# Designing a minibinder against Protein C10

The target is Protein C10 from Clupeocephala: MASAPAQQPTLTIEQARVVLSEVIQAFSVPENAARMEEARESACNDMGKMLQLVLPVATQIQQEVIKAYGFNNEGEGVLKFARLVKMYESQDPEIAAMSVKLKSLLLPPLSTPPIGGGIPAS

The starting binder is: SPLSRRVKRRIRRIIREAIIIVELLMILFGDKASPRERRKIMRDAIEHLRYVMEEIREILEAQ

Backbone model:
């Protein structure tokens, strides 16, 4: 009883991992990659234009993948999926890593890492 | 003049899509951004909403 909230997520953490991997893969499909590249070129590295031109394309690509897993085919499905990923990324390092990958596909990093920040030594 | 059902549905879709983009931006980037980056994200989101409101105003004026 103590482990479950009153509202259950639509997907388990294992299912979320699979779906997130498929979403990332969808951006590599040649037609989708071309659409994303065209949107990025139109945005001309202007963050405001990237939000107006790139994110809607990315949302459409994500909608096409997640609809097969029970999310509705509207923007609300993408938001619900994004919230599930955010919830699980605090619990699962693999999901956290995939989330970073997805964000890098959507937009460039917003900040430069600090000098001397915890870069792992190898 | 009264708005047609088709026009009302178009406006609601435009508003919904704009809200979704803003919420998605905050989910994906908001908690990892510096305060300066967060202000820029918010400014860009507000600018986007302003364009959306202008589009809606043009639709209404065309009635």
């Amino acid at each position: 009883m103590a482990s479950a909230p009153a509202q259950q997520p639509t997907l388990t953490i294992e299912q979320a991992r699979v779906v997130l991997s498929e979403v990332i893969q969808a951006f590599s499909v040649p037609e989708n990659a071309a659409r994303m590249e065209e949107a990025r070129e139109s945005a001309c590295n202007d963050m405001g234009k990237m939000l107006q031109l790139v994110l809607p394309v990315a949302t459409q690509i994500q909608q096409e993948v997640i609809k097969a897993y029970g999310f509705n085919n509207e923007g609300e499905g993408v938001l619900k999926f994004a919230r599930l990923v955010k919830m699980y990324e605090s619990q699962d390092p693999e999901i956290a890593a995939m989330s970073v990958k997805l964000k890098s596909l959507l937009l460039p990093p917003l900040s430069t890492p600090p000098i001397g920040g915890g870069i792992p030594a190898s | 003049s009264p708005l047609s059902r088709r026009v009302k549905r178009r406006i609601r879709r435009i508003i919904r899509e704009a809200i979704i983009i803003v919420e998605l931006l905050m989910i994906l980037f908001g908690d990892k951004a510096s305060p300066r980056e967060r202000r820029k994200i918010m400014r860009d989101a507000i600018e986007h909403l302003r364009y959306v409101m202008e589009e809606i105003r043009e639709i209404l004026e065309a009635q």

All structures and outcomes here are model predictions, not experimental measurements.

## F29Y and K32D

Problem: Is the predicted effect of the binder replacements F29Y and K32D on affinity positive, negative, or null?

Solution: Negative. Neither the starting design nor this mutant, altered in helix 1 and the loop, docks reliably, so contacts cannot explain the loss. The start remains the reference, the best design so far, on which the next mutant is built.

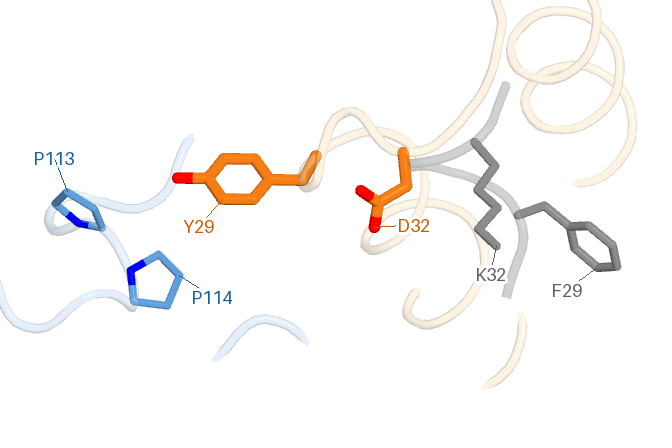
F29Y and K32D near target P113 and P114, with the old binder overlaid on the new pose, old side chains gray, new ones orange and target residues blue. These views use one predicted model apiece and draw its polar contacts as dashes; the text follows the consensus of the predictions, so the two can differ.

## L25Y

Problem: In brief, what does L25Y do to predicted binding?

Solution: It improves it greatly. The binder now adopts a well-defined pose, with Y25 in helix 1 against target L51, L107 and L110. The larger aromatic side chain probably spans these leucines better than leucine can. This mutant becomes the reference.

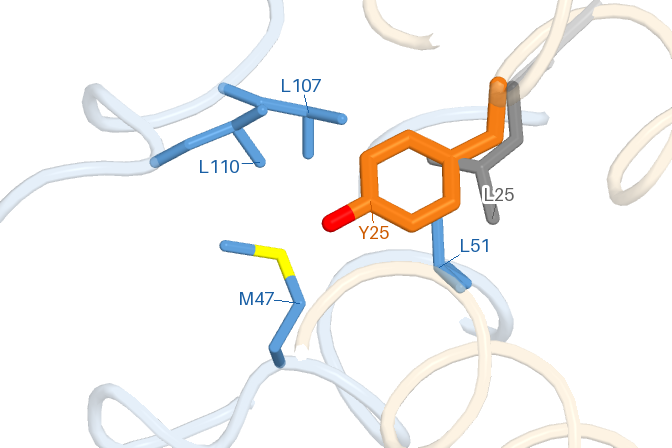
L25Y among target M47, L51, L107 and L110.

## E23R

Problem: Is E23R expected to make the binder stick better?

Solution: No, predicted binding stays roughly level, and the reference stands. This helix 1 position keeps touching target L79 but trades a salt bridge with target R83 for one with E76. The new pairing may offset having two positive charges close together.

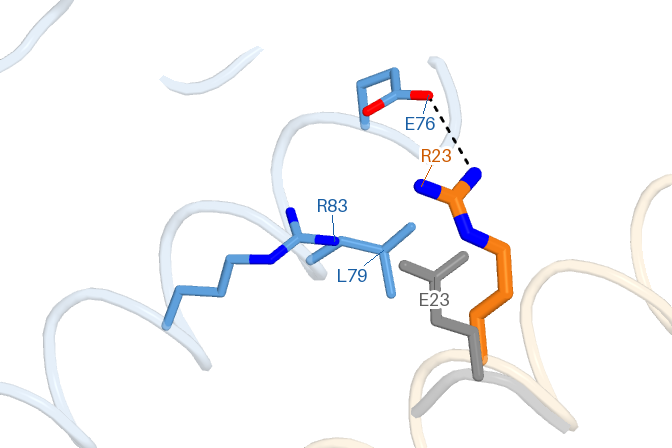
E23R beside target E76, L79 and R83.

## D44K

Problem: Does D44K at least match the reference in predicted binding?

Solution: No, it falls far short. Both side chains touch target M47 from helix 2. Elsewhere, binder E37 and Y51 lose packing against target L110 and K49 respectively. Reversing the charge may shift the helix, though the local contacts do not explain so large a loss.

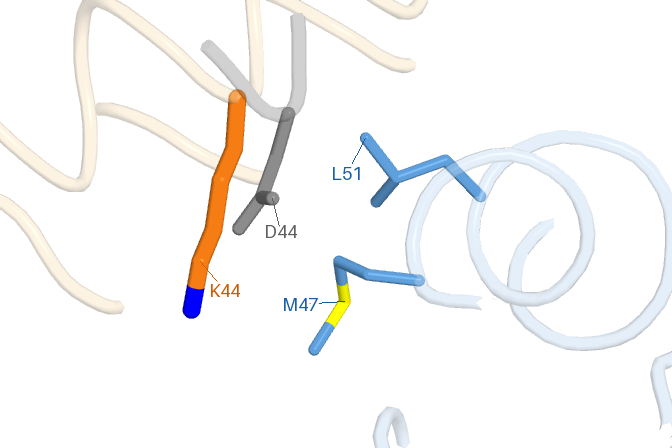
D44K near target M47 and L51.

## A45L

Problem: What is the likely effect of A45L?

Solution: A large predicted loss in binding. Binder A45 in helix 2 only grazes target L51, and leucine makes no lasting target contact. The extra bulk may disturb how the binder's helices fit together.

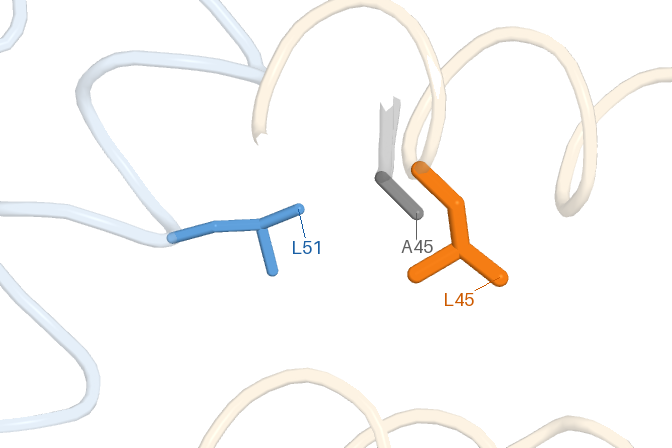
A45L near target L51.

## E23Y and E37W

Problem: What is the verdict on E23Y with E37W?

Solution: Unfavorable: weaker predicted binding. Binder Y23 cannot keep the salt bridge to target R83. In helix 2, W37 reaches target P114 but gives up L110 and a hydrogen bond to S111. Binder Y25, F29 and I41 also lose target L110. Either replacement could be responsible.

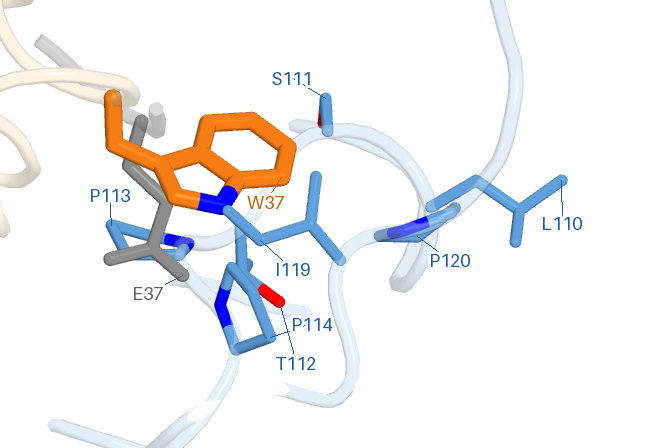
E37W near target L110, S111 and P114.

## L24W and E55Q

Problem: Do L24W and E55Q have a positive, negative, or null effect on computed affinity?

Solution: Negative. In helix 1, W24 retains leucine's contacts with target L55, V78 and L79 and adds A58, T59 and L106. In helix 2, Q55 loses a faint contact with target Q52. Touching more of the target is no guarantee of improvement, and the cause of this loss is unclear.

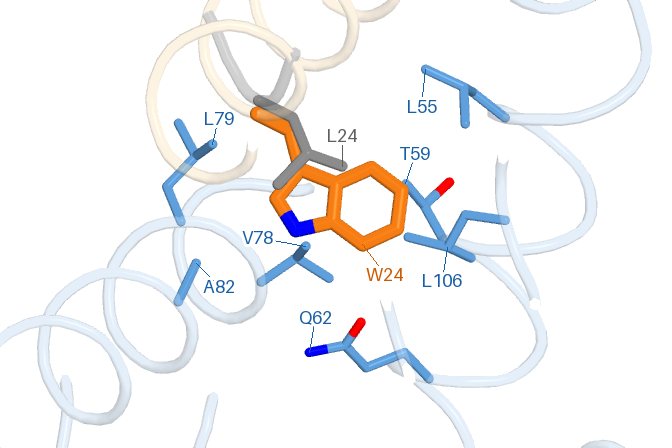
L24W among target L55, T59, V78, L79 and L106.

## E23R and F29I

Problem: In brief, how do E23R and F29I affect modelled binding?

Solution: Very negatively. Binder R23 sits near the like charge of target R83, now without a salt bridge. Binder I29 loses phenylalanine's contact with target K103, while binder Y25 and I41 lose target L110. Since E23R alone is neutral, suspicion falls on the missing ring or on the combination.

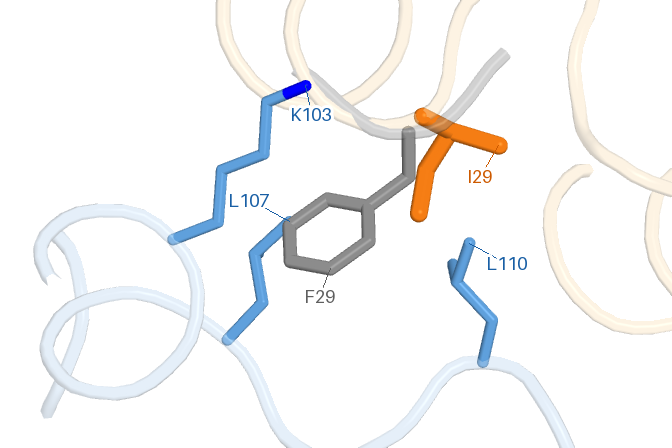
F29I beside target K103, L107 and L110.

## I21Q and E23D

Problem: Are I21Q and E23D expected to tighten binding?

Solution: No, predicted binding is about the same, and neither is kept. In helix 1, Q21 gives up target L51 but stays against L55 and P56 and hydrogen-bonds to T59. The shorter binder D23 loses the bridge to target R83. Gains and losses may cancel.

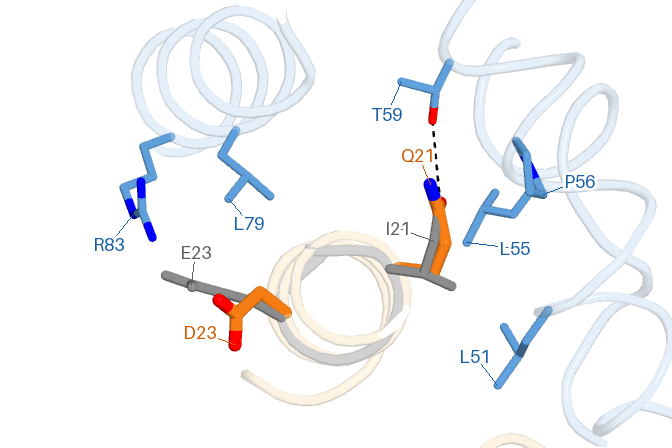
I21Q and E23D near target L51, L55, P56, T59, L79 and R83.

## L24V

Problem: Is L24V predicted to bind at least as well as the reference?

Solution: No, it falls short. Valine keeps target L79 but loses L55 and V78, and binder Y51 loses target G48 and K49. Valine is probably too short to fill the hydrophobic patch.

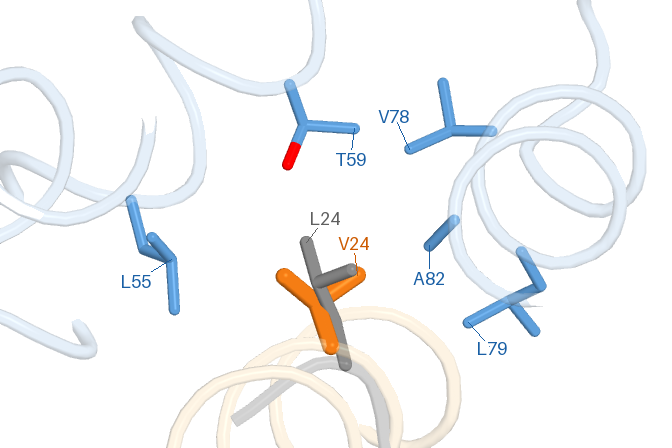
L24V facing target L55, V78 and L79.

## Y25I and L28Y

Problem: What is the likely result of Y25I with L28Y?

Solution: A large loss in predicted binding. In the reference, binder Y25 lies against the target's leucines, and L28, also in helix 1, makes a backbone hydrogen bond to target K103. The mutant has no dependable pose to compare, and the two replacements cannot be separated.

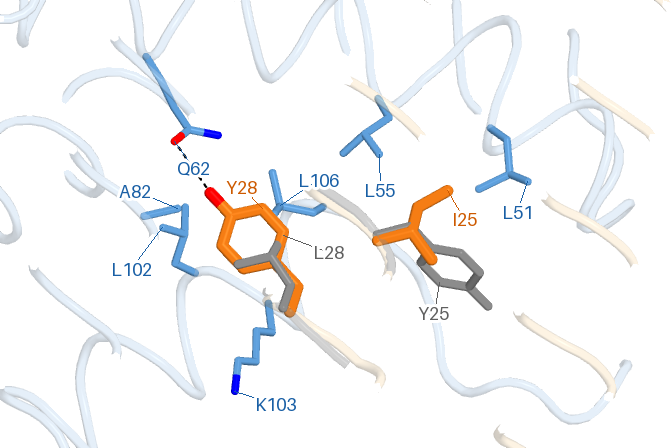
Y25I and L28Y near target L51, L55, K103 and L106.

## Y25I and H48I

Problem: What is the verdict on Y25I with H48I?

Solution: Unfavorable: much weaker predicted binding. The mutant removes both the tyrosine and the helix 2 histidine that rests against target L51 and Q52, and its placement becomes uncertain. Y25I is common to this loss and the previous one, which suggests a cause without proving it.

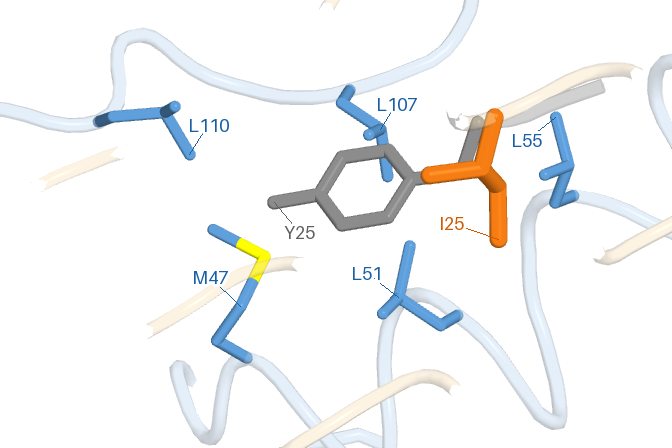
Y25I among target M47, L51, L55, L107 and L110.

## E47Q and H48F

Problem: Is the predicted effect of E47Q and H48F on affinity positive, negative, or null?

Solution: Positive. In helix 2, Q47 still touches target G48 but no longer puts a negative charge beside target D46. Binder F48 keeps target L51 and Q52 and adds G48. Less repulsion, better nonpolar packing or both may help. Both replacements join L25Y in the new reference.

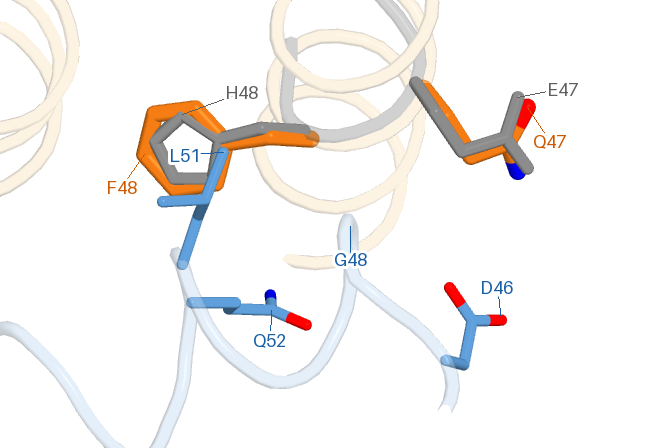
E47Q and H48F beside target D46, G48, L51 and Q52.

## F29Y

Problem: What is the effect of F29Y on computed binding?

Solution: Neutral, so F29 stays. Tyrosine keeps the ring against target K103, L107 and L110 and adds hydrogen bonds to the backbone of the first two, while binder R16 loses its salt bridge to target E74. The new bonds may merely repay the cost of taking the hydroxyl out of water.

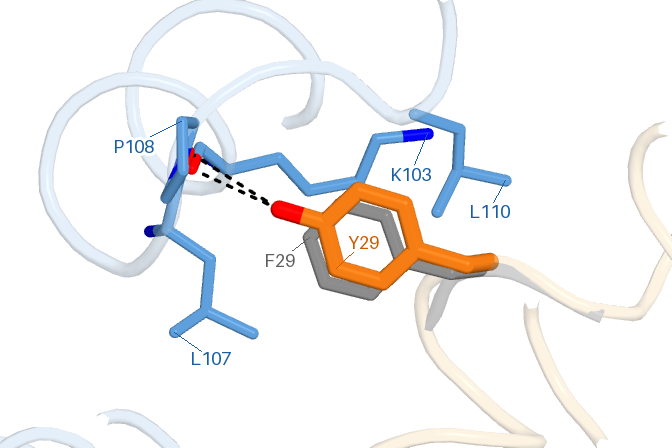
F29Y beside target K103, L107, P108 and L110.

## L24Y and K32E

Problem: Should L24Y and K32E make the binder hold on better?

Solution: No, modelled binding hardly moves, and the reference stands. Binder Y24 loses target L55 but gains T59, A82, L106 and a hydrogen bond to Q62. In the loop, E32 forms a salt bridge with target K103 but approaches the negative target E89. These exchanges may balance.

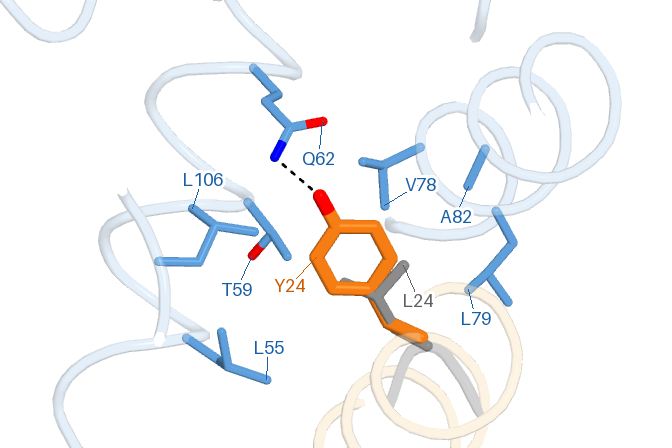
L24Y among target L55, T59, Q62, A82 and L106.

## Y25L and Y51L

Problem: Does the mutant with Y25L and Y51L reach the reference's predicted affinity?

Solution: No, it falls far short. Binder L25 touches target L51 but misses L107 and L110. In helix 2, leucine at binder position 51 keeps target G48 and K49 but loses tyrosine's packing and hydrogen bond with D46. The earlier gain from L25Y implicates position 25, though both may contribute.

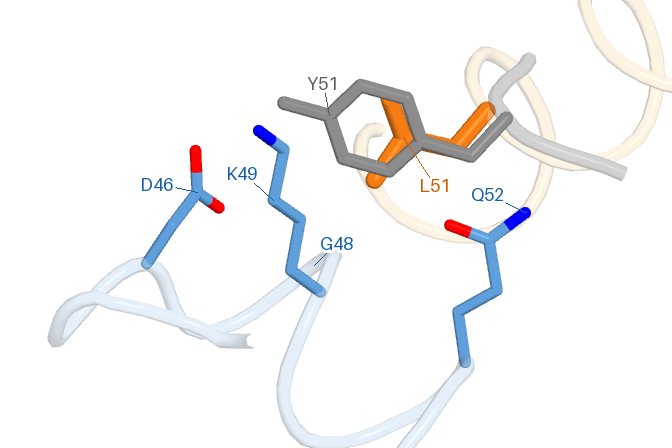
Y51L beside target D46, G48, K49 and Q52.

## K32E

Problem: What is the likely effect of K32E alone?

Solution: No real change in predicted binding, so K32 stays. Neither side chain makes a persistent target contact here, which probably explains why the loop tolerates the charge reversal.

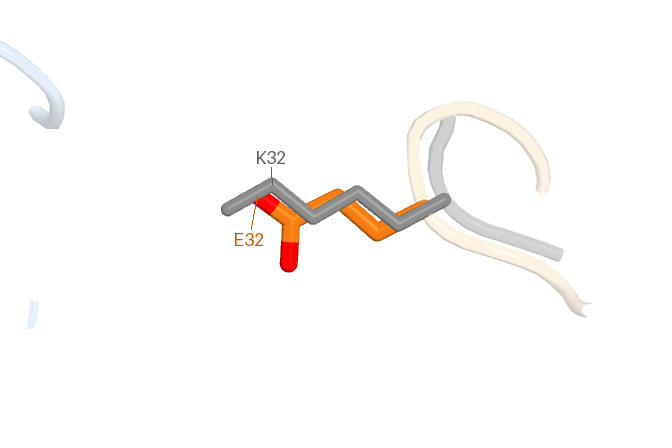
K32E, with no target residue close enough to be drawn.

## I27L and Q47E

Problem: What is the verdict on I27L with Q47E?

Solution: Unfavorable: weaker predicted binding. In helix 1, L27 keeps target A82 and R83 and adds K86. However, binder E47 restores the negative charge beside target D46, and binder R16 loses target E74. Renewed repulsion is a plausible cause, but I27L cannot be ruled out.

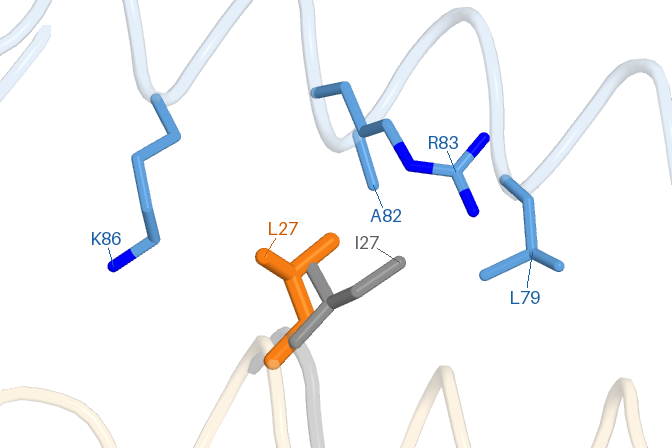
I27L near target L79, A82, R83 and K86.

## R16K

Problem: Is the effect of R16K on computed affinity positive, negative, or null?

Solution: Null, so R16 stays. The salt bridge from this helix 1 position moves from target E74 to E76, suggesting that either positive side chain can find an acidic partner.

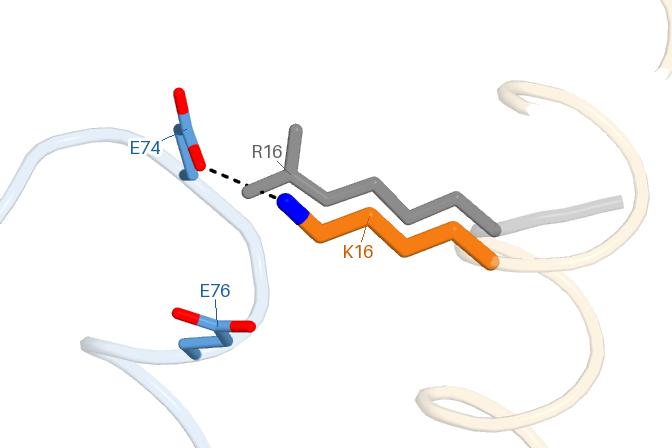
R16K near target E74 and E76.

## What this target wants from a binder

The best design carries L25Y, E47Q and H48F and is predicted to bind far better than the start: SPLSRRVKRRIRRIIREAIIIVELYMILFGDKASPRERRKIMRDAIQFLRYVMEEIREILEAQ

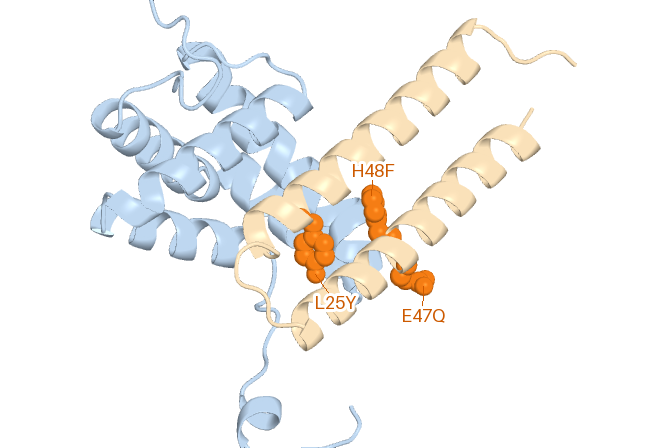
The final complex, with the target pale blue, the binder pale orange and side chains that differ from the start as orange spheres.

The predictions favor a hydrophobic face on binder helix 1. The clearest preference is tyrosine at position 25, spanning target L51, L107 and L110. Nearby, binder position 29 does about equally well with phenylalanine or tyrosine. Leucine at binder position 24 covers target L55, V78 and L79, and tyrosine is tolerated there alongside K32E.

On binder helix 2, they favor uncharged Q47 together with aromatic F48 near target D46 and G48, and they retain acidic D44, small A45 and the hydrogen-bonding E37 and Y51. Binder positions 16, 23 and 32 each accept another charged residue.

The predictions argue against lysine at binder position 44, leucine at 45, valine at 24 and aliphatic side chains at 25. Less certainly, because the evidence comes from paired replacements, they also disfavor removing the ring at 29 or placing an acid beside target D46.